The starting design was an antibody Fv directed at a DUF6514 family protein from Candidatus Pseudoruminococcus. Residues are numbered sequentially along each chain.

Target: MKHYSITVTELYDDELKQLTIYGIEYSNGERKLVITDITEDYKRLKRLVDLCNELELEVSQLNDVVEDFLSE

Starting design: VH: EVQLVQSGAEVKKPGESLKISCKASGYKYKFLIAGWVRQMPGKGLEWMGIIDVEESNTRYSPSFQGQVTISADKSISTAYLQWSSLKASDTAMYYCARESLTQYLYDYWGQGTLVTVSS VL: DIQMTQSPSSLSASVGDRVTITCQASQDVGDDLNWYQQKPGKAPKLLIYDANKLQTGVPSRFSGSGSGTDFTLTISSLQPEDIATYYCQQYDVVFPTTFGQGTKVEIK

Predicted complex (target, then binder):
Amino acid sequence: MKHYSITVTELYDDELKQLTIYGIEYSNGERKLVITDITEDYKRLKRLVDLCNELELEVSQLNDVVEDFLSE
Amino acid sequence: EVQLVQSGAEVKKPGESLKISCKASGYKYKFLIAGWVRQMPGKGLEWMGIIDVEESNTRYSPSFQGQVTISADKSISTAYLQWSSLKASDTAMYYCARESLTQYLYDYWGQGTLVTVSS
Amino acid sequence: DIQMTQSPSSLSASVGDRVTITCQASQDVGDDLNWYQQKPGKAPKLLIYDANKLQTGVPSRFSGSGSGTDFTLTISSLQPEDIATYYCQQYDVVFPTTFGQGTKVEIK
């Protein structure tokens, strides 16, 4: 079962430009953890989310993994 | 910078066990995703599997599932590849490599460990 | 499994020649394709990622192109130090990661 998914935040500025920012959500049906506004790069974040699901990352490690992602 | 240092070459007989290592140093990230790649003499690269060294979660290539064990010791930033009973067909060069979190690629490689299995 | 087929299996070219190597995936892989260089007796080295992006420190004579199922690695002007075997790689998140069989490049 996949516990990690992508979140989407749509923003508009004064010039009506659309800005899409992605985040990551963990859910196991009872517990939910969301980190919003990680990156505008959908493909990079999807690769991280897929890795978290494939290797069954423990949710307690999620913040540390996101820090490593942002440092790359 | 990041270095992956593998254990030395091995000469073994069929039926013997073996565990080879890949130690990361200079690694500044909290997570190490290590992969193992086999290269038989004169042949190409074959992906064997990956391990999250921090949590010891593994994924194996179907071709290698049940044939080898990938493990880790996070206290020394080391991944392992081991055989319970070597075969002559296990003669190969074995590389470890670090998988990027942001890209599906191997950006740092160990120097390789030559394993020779012969009577 | 996704099969990766490289062509040619080997080639011989002169210094200064333009060299092209192709890689074909059995399924659409988008731009999730990497190229590695392996010099004799050495570990592989990443050259190109995401089909066309040059890894840091790799000479600009190397370039990648393609998407979907058909990909090309190009060396615009072959140099003596480019003697190596070149591998394409597709990484399937589910698994397995698949390498092409390699293309050996020699100087004649």

The Fv sat on a largely helical surface. Heavy F31, I33 and I50 covered a hydrophobic patch that included target L55, L57 and V65, while heavy CDR-H2 hydrogen-bonded to the backbone around target E54 to E58. Heavy K30 paired with target D64 and E67, and CDR-H3 gathered around target E72. Light D31, D32 and D50 faced the basic target residues K43 and R47.

All structures and binding changes described here were computed, and none was measured experimentally. Each round altered the template, meaning the best design so far, and its substitutions were kept only where stated.

## Round 1: heavy Y29H + E55K

Heavy Y29 lay against target D68, S71 and E72, and heavy E55 touched target E58 and Q61. The variant was predicted to bind far worse. It could not be placed reliably, so the cause remained unclear, although lysine might have seemed well suited to these acidic surroundings.

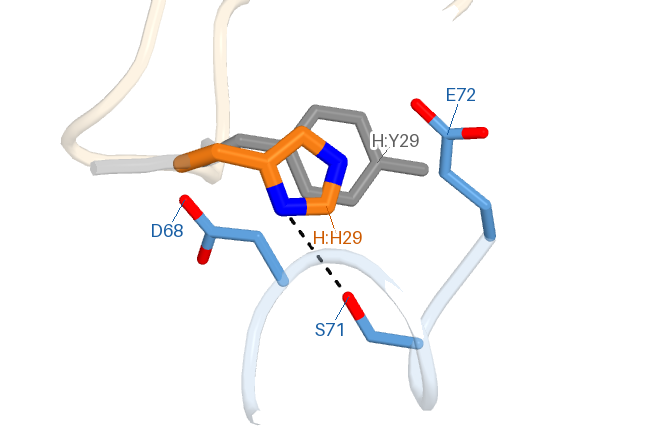
Heavy Y29H beside target D68, S71 and E72, with the old side chain gray, the new one orange and target residues blue. Dashes in these pictures mark polar contacts in a single prediction; the discussion ignores those that don't recur across predictions.

## Round 2: heavy N57S + Q103H

Heavy N57 hydrogen-bonded to the backbone of target L55, while heavy Q103 only grazed target R44 and R47. Predicted binding was sharply reduced, and no dependable arrangement emerged. Serine may have been too short to reach the backbone.

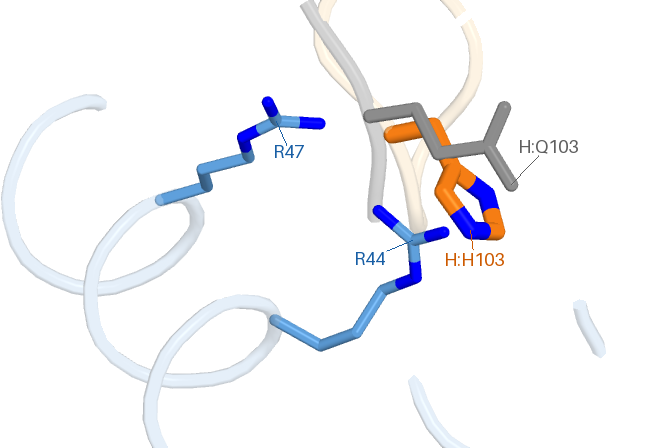
Heavy Q103H near target R44 and R47, with the variant laid onto the earlier pose.

## Round 3: heavy E54I + S100Y

Heavy E54 brushed target Q61, and heavy S100 hydrogen-bonded to target E72. The modelled interaction got much weaker, leaving the binding mode uncertain. A tyrosine ring may have crowded the groups around target E72.

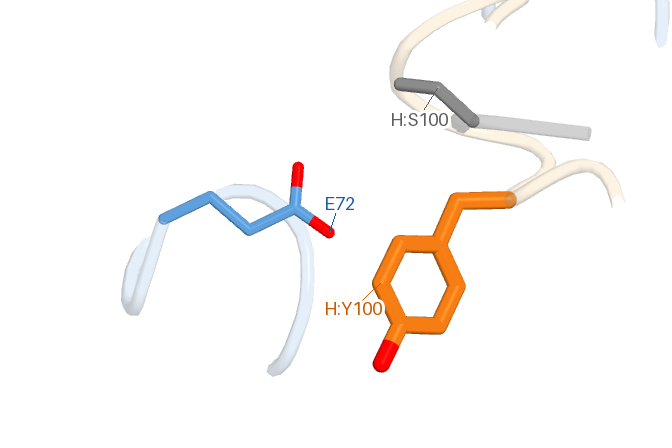
Heavy S100Y beside target E72.

## Round 4: heavy E55Q + Q103H

Heavy E55 bonded to the backbone of target E58, and heavy Q103 lay at the fringe of target R44 and R47. This pair was predicted to bind better and became the template.

Heavy Q55 kept the backbone bond and touched target L57, while heavy H103 rested against target R44 and bonded to target R47 through its backbone. Removing a negative charge beside target E58 plausibly helped, though the contributions could not be separated. The tolerance of histidine here cast suspicion on heavy N57S in round 2.

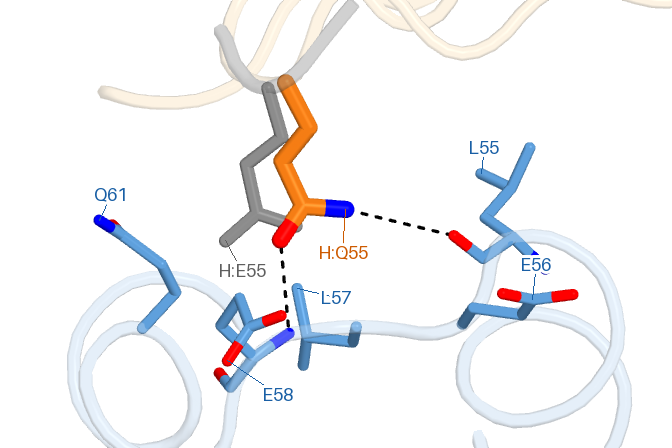
Heavy E55Q with target L55, E56, L57, E58 and Q61.

## Round 5: heavy I33D + R98W

Heavy I33 contacted target L51 and L55, and heavy R98 formed a salt bridge with target E72. Predicted binding was greatly reduced, with no trustworthy pose. Either burying a carboxylate against leucines or removing the charge partner of target E72 could have been responsible.

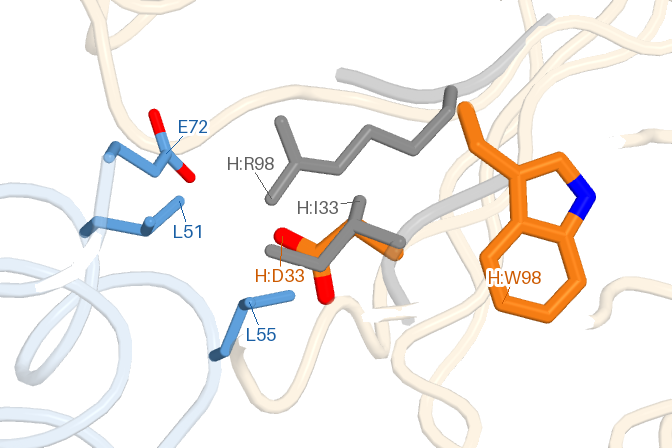
Heavy I33D + R98W near target L51, L55 and E72, with the variant laid onto the earlier pose.

## Round 6: heavy Y104H + light D31F

Heavy Y104 leaned on target R47, and light D31 paired with target K43. The modelled interaction got weaker. Heavy H104 reached target R47 and L51, but light F31 hardly met target K43. Target R47 also lost its bonds to heavy E99 and S100 and paired with light D32 and D50 instead. The missing lysine salt bridge and this rearrangement were both plausible costs.

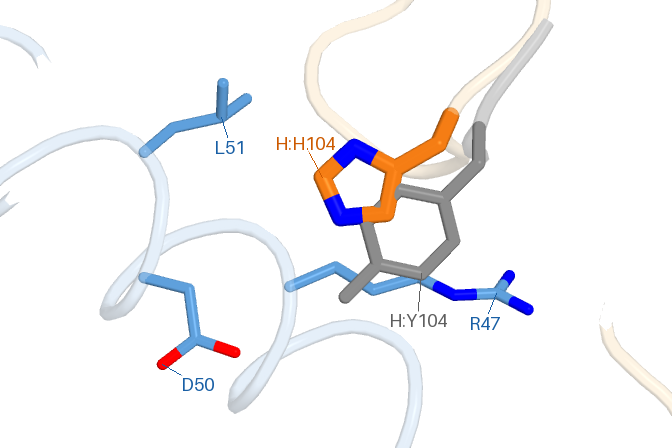
Heavy Y104H with target R47, D50 and L51.

## Round 7: heavy Q55P + L101H

Heavy Q55 touched target L57 and bonded to the backbone of target E58, while heavy L101 nestled among target V65, D68, F69 and E72. The result was predicted to bind much worse and had no well-defined placement. Proline lacks a hydrogen-bond donor, and histidine was probably too polar for the leucine's site.

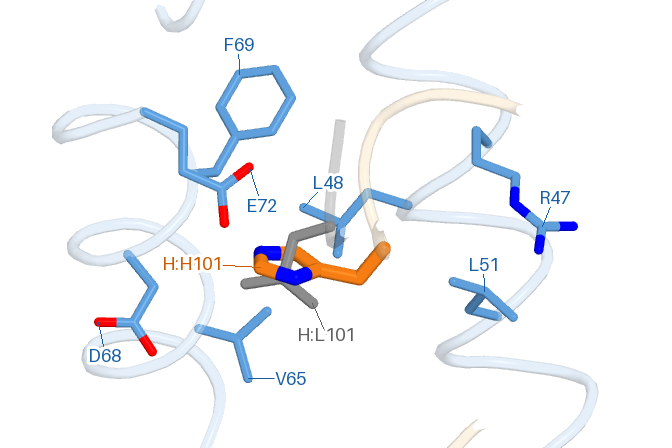
Heavy L101H among target R47, L48, L51, V65, D68, F69 and E72.

## Round 8: heavy I33W + H103E

Heavy I33 met target L51 and L55, and heavy H103 engaged target R44 and R47. Predicted binding was strongly reduced. Heavy W33 extended to target L48 and C52, and heavy E103 formed a salt bridge with target R47, but that arginine again parted from heavy E99 and S100. The added contacts apparently came at the expense of a better fit.

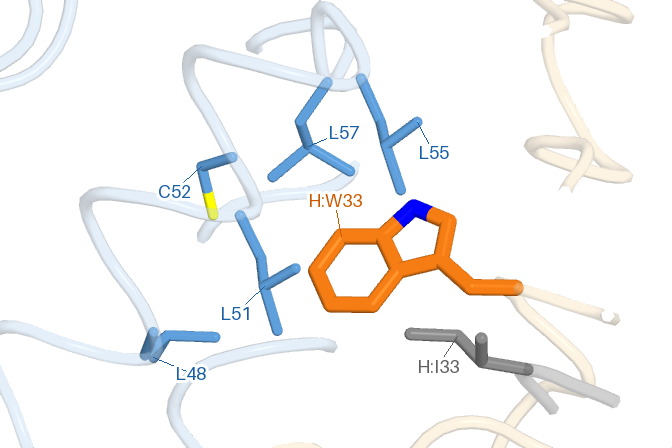
Heavy I33W with target L48, L51, C52, L55 and L57.

## Round 9: heavy T102I + light F95N

Heavy T102 lay against target R44 and F69 and hydrogen-bonded to target E72, while light F95 covered target E54 and L55. The modelled interaction became far weaker. Heavy I102 kept the packing without the hydrogen bonds, and light N95 had no lasting contact. Each residue probably lacked the chemistry its site needed, polar in the first case and hydrophobic in the second.

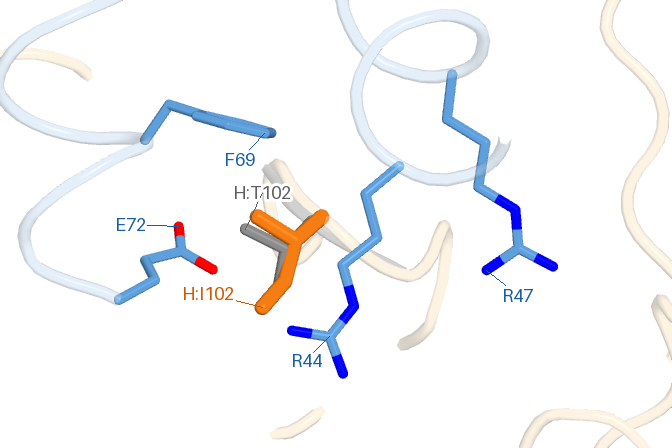
Heavy T102I with target R44, R47, F69 and E72.

## Round 10: heavy T102R + H103V

Heavy T102 bonded to target E72, and both it and heavy H103 touched target R44. The variant was predicted to bind worse. Heavy R102 lost the threonine's contacts and brought a positive charge close to target R44, a likely source of repulsion. Heavy V103 met target R47 and L51, while the bonds from heavy E99 and S100 to target R47 disappeared.

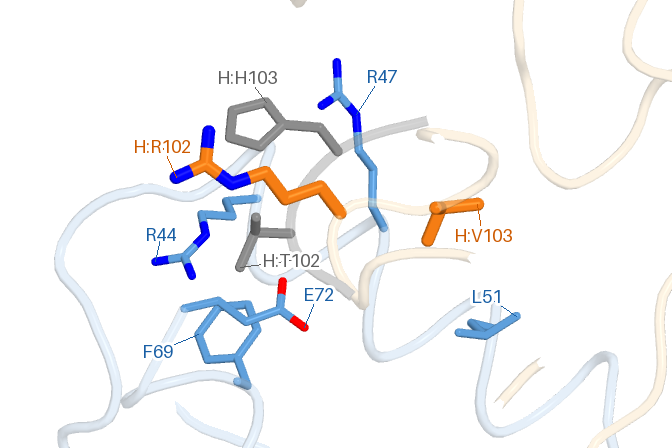
Heavy T102R + H103V with target R44, R47, L51, F69 and E72.

## Round 11: heavy Y29F + T102Q

Heavy Y29 lay along target D68, S71 and E72, and heavy T102 sat among target R44, F69 and E72. Predicted binding was improved, and both substitutions entered the template.

Heavy F29 kept the tyrosine's contacts, suggesting that the hydroxyl was dispensable. Heavy Q102 bonded through its backbone to target R44 and E72, and through its side chain to the backbone of target F69. A longer, neutral polar group seemed to suit this spot between opposite charges, although neither change was tested alone.

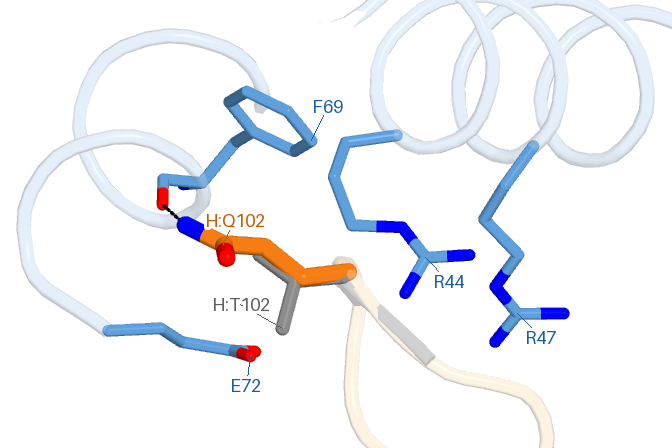
Heavy T102Q with target R44, R47, F69 and E72.

## Round 12: heavy S100N + light F95V

Heavy S100 hydrogen-bonded to target R47 and E72, and light F95 rested on target E54 and L55. The modelled interaction weakened. Heavy N100 retained only the link to target E72, and light V95 fell out of steady contact. Together with round 9, this suggested that light position 95 needed size as well as hydrophobicity.

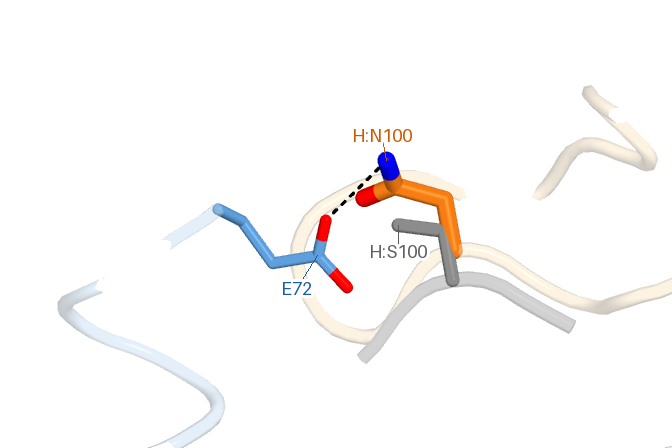
Heavy S100N beside target E72.

## Round 13: heavy S100N + Y104M

Heavy S100 linked target R47 and E72, while heavy Y104 flanked target R47. This combination was predicted to bind far worse. Heavy N100 again lacked the bond to target R47. Heavy M104 touched target R47 and L51, but heavy F31, I33 and D52 all left target L55, suggesting that changes in CDR-H3 had disturbed the hydrophobic patch.

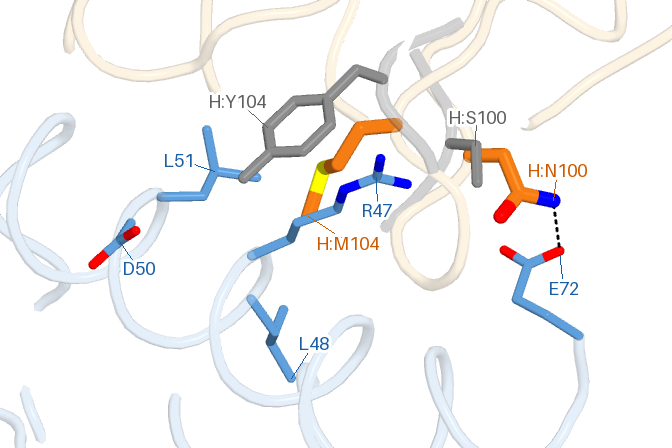
Heavy Y104M + S100N with target R47, L48, D50, L51 and E72.

## Round 14: heavy E54D + R98Y

Heavy E54 lay against target Q61, and heavy R98 paired with target E72. A large reduction in predicted binding followed. Heavy D54 hydrogen-bonded to target Q61, but heavy Y98 made no persistent contact. The lost salt bridge was the likelier cause, consistent with round 5.

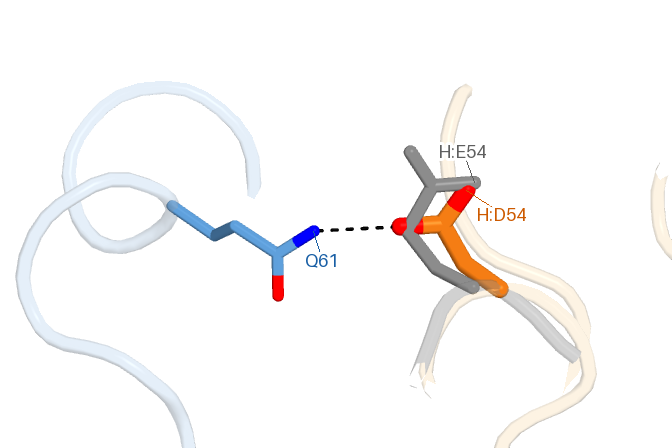
Heavy E54D beside target Q61.

## Round 15: heavy E54D + light G30D

Heavy E54 contacted target Q61, whereas light G30 had no regular partner. The modelled interaction got stronger, and this variant became the template.

Heavy D54 only skimmed target Q61, which gained contact with heavy F31, and light D30 lay at the edge of target K43. Extra negative charge near that lysine may have helped, but such faint contacts explained little. The result further implicated heavy R98Y in round 14.

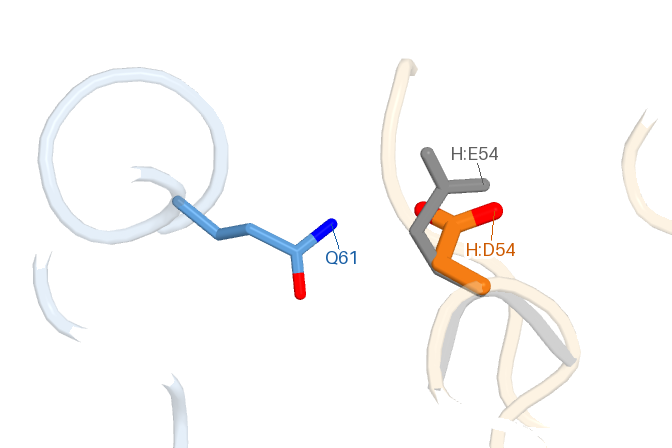
Heavy E54D next to target Q61.

## Round 16: heavy K30R + D52W

Heavy K30 formed salt bridges with target D64 and E67, and heavy D52 touched target L55. Predicted binding was reduced. Heavy R30 added a salt bridge to target D68, and heavy W52 spread over target L51, L55, L57 and V65. However, heavy F31 lost target L55 and L57, so the tryptophan probably displaced packing that was already useful.

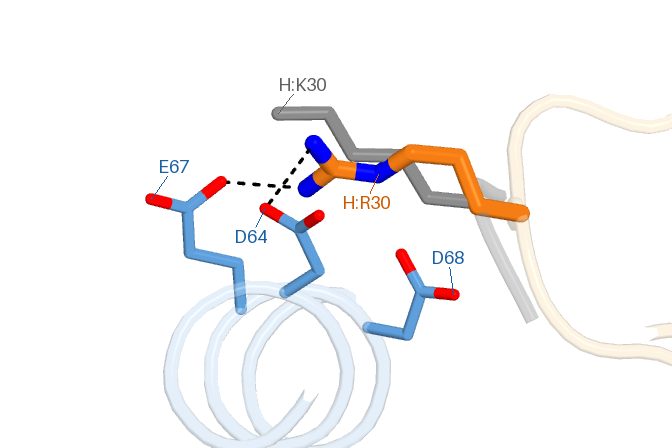
Heavy K30R with target D64, E67 and D68.

## Round 17: heavy Q55N + light D32H

Heavy Q55 bonded to the backbone of target L55 and E58, and light D32 paired with target K43. The variant was predicted to bind much worse, and its position was unresolved. The shorter amide may have fallen short of the backbone, while histidine removed an acidic partner of the lysine.

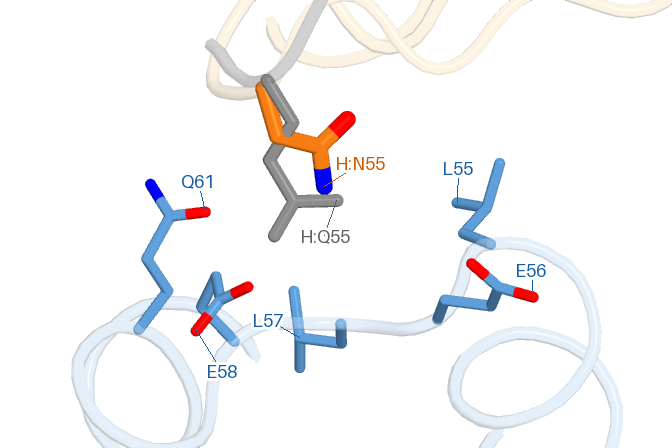
Heavy Q55N near target L55, E56, L57, E58 and Q61, with the variant laid onto the earlier pose.

## Round 18: heavy Q102A + light D50S

Heavy Q102 bonded to target R44, F69 and E72, while light D50 made only marginal contact with target R44. The modelled interaction got far weaker. The Fv shifted, heavy A102 kept only a backbone bond to target R44, and light S50 had no stable contact. Removing the glutamine probably loosened an anchor, though the lost charge may also have mattered.

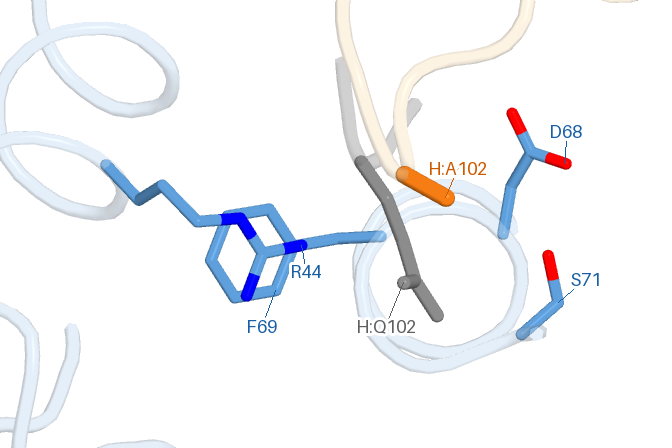
Heavy Q102A with target R44, D68, F69 and S71, with the old binder laid onto the new pose.

## Final design and target preferences

The best design was the round 15 template, carrying heavy Y29F + E54D + E55Q + T102Q + Q103H and light G30D. It was predicted to bind far better than the start, with a confidently modelled interface.

Final design: VH: EVQLVQSGAEVKKPGESLKISCKASGYKFKFLIAGWVRQMPGKGLEWMGIIDVDQSNTRYSPSFQGQVTISADKSISTAYLQWSSLKASDTAMYYCARESLQHYLYDYWGQGTLVTVSS VL: DIQMTQSPSSLSASVGDRVTITCQASQDVDDDLNWYQQKPGKAPKLLIYDANKLQTGVPSRFSGSGSGTDFTLTISSLQPEDIATYYCQQYDVVFPTTFGQGTKVEIK

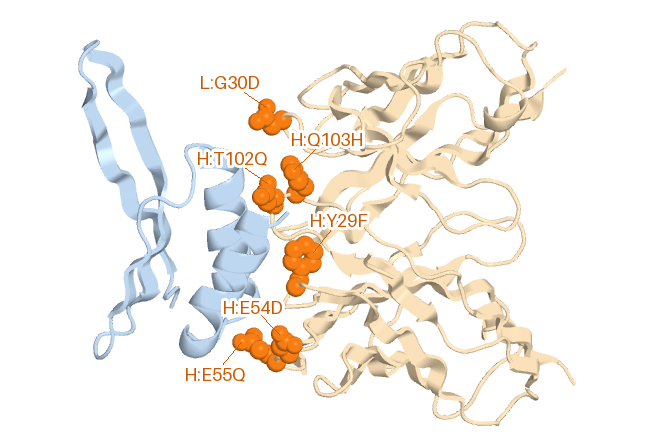
The final complex, with the target pale blue, the binder pale orange and side chains that differ from the start as orange spheres.

Because substitutions came in pairs, preferences at single positions remained inferences. The predictions favored hydrophobic cover for target L51, L55, L57, V65 and F69, supplied by heavy F31, I33 and L101 and light F95, with an aromatic ring at heavy 29. They favored neutral amides at heavy 55, 57 and 102 for bonding to the target backbone, with glutamine's reach at heavy 55 and 102. Charges were best matched by heavy K30 at target D64 and E67, heavy R98 at target E72, and acidic light residues 30 to 32 near target K43. Around target R44 and R47, the preferred arrangement combined heavy E99, a small polar S100, and rings at heavy 103 and 104.

The predictions argued against tryptophan at heavy 33 or 52, smaller residues at light 95, positive charge beside target R44, and removal of the partners of target K43 or E72. New contacts generally failed to pay off when they displaced the packing on target L55 or the CDR-H3 bonds to target R47.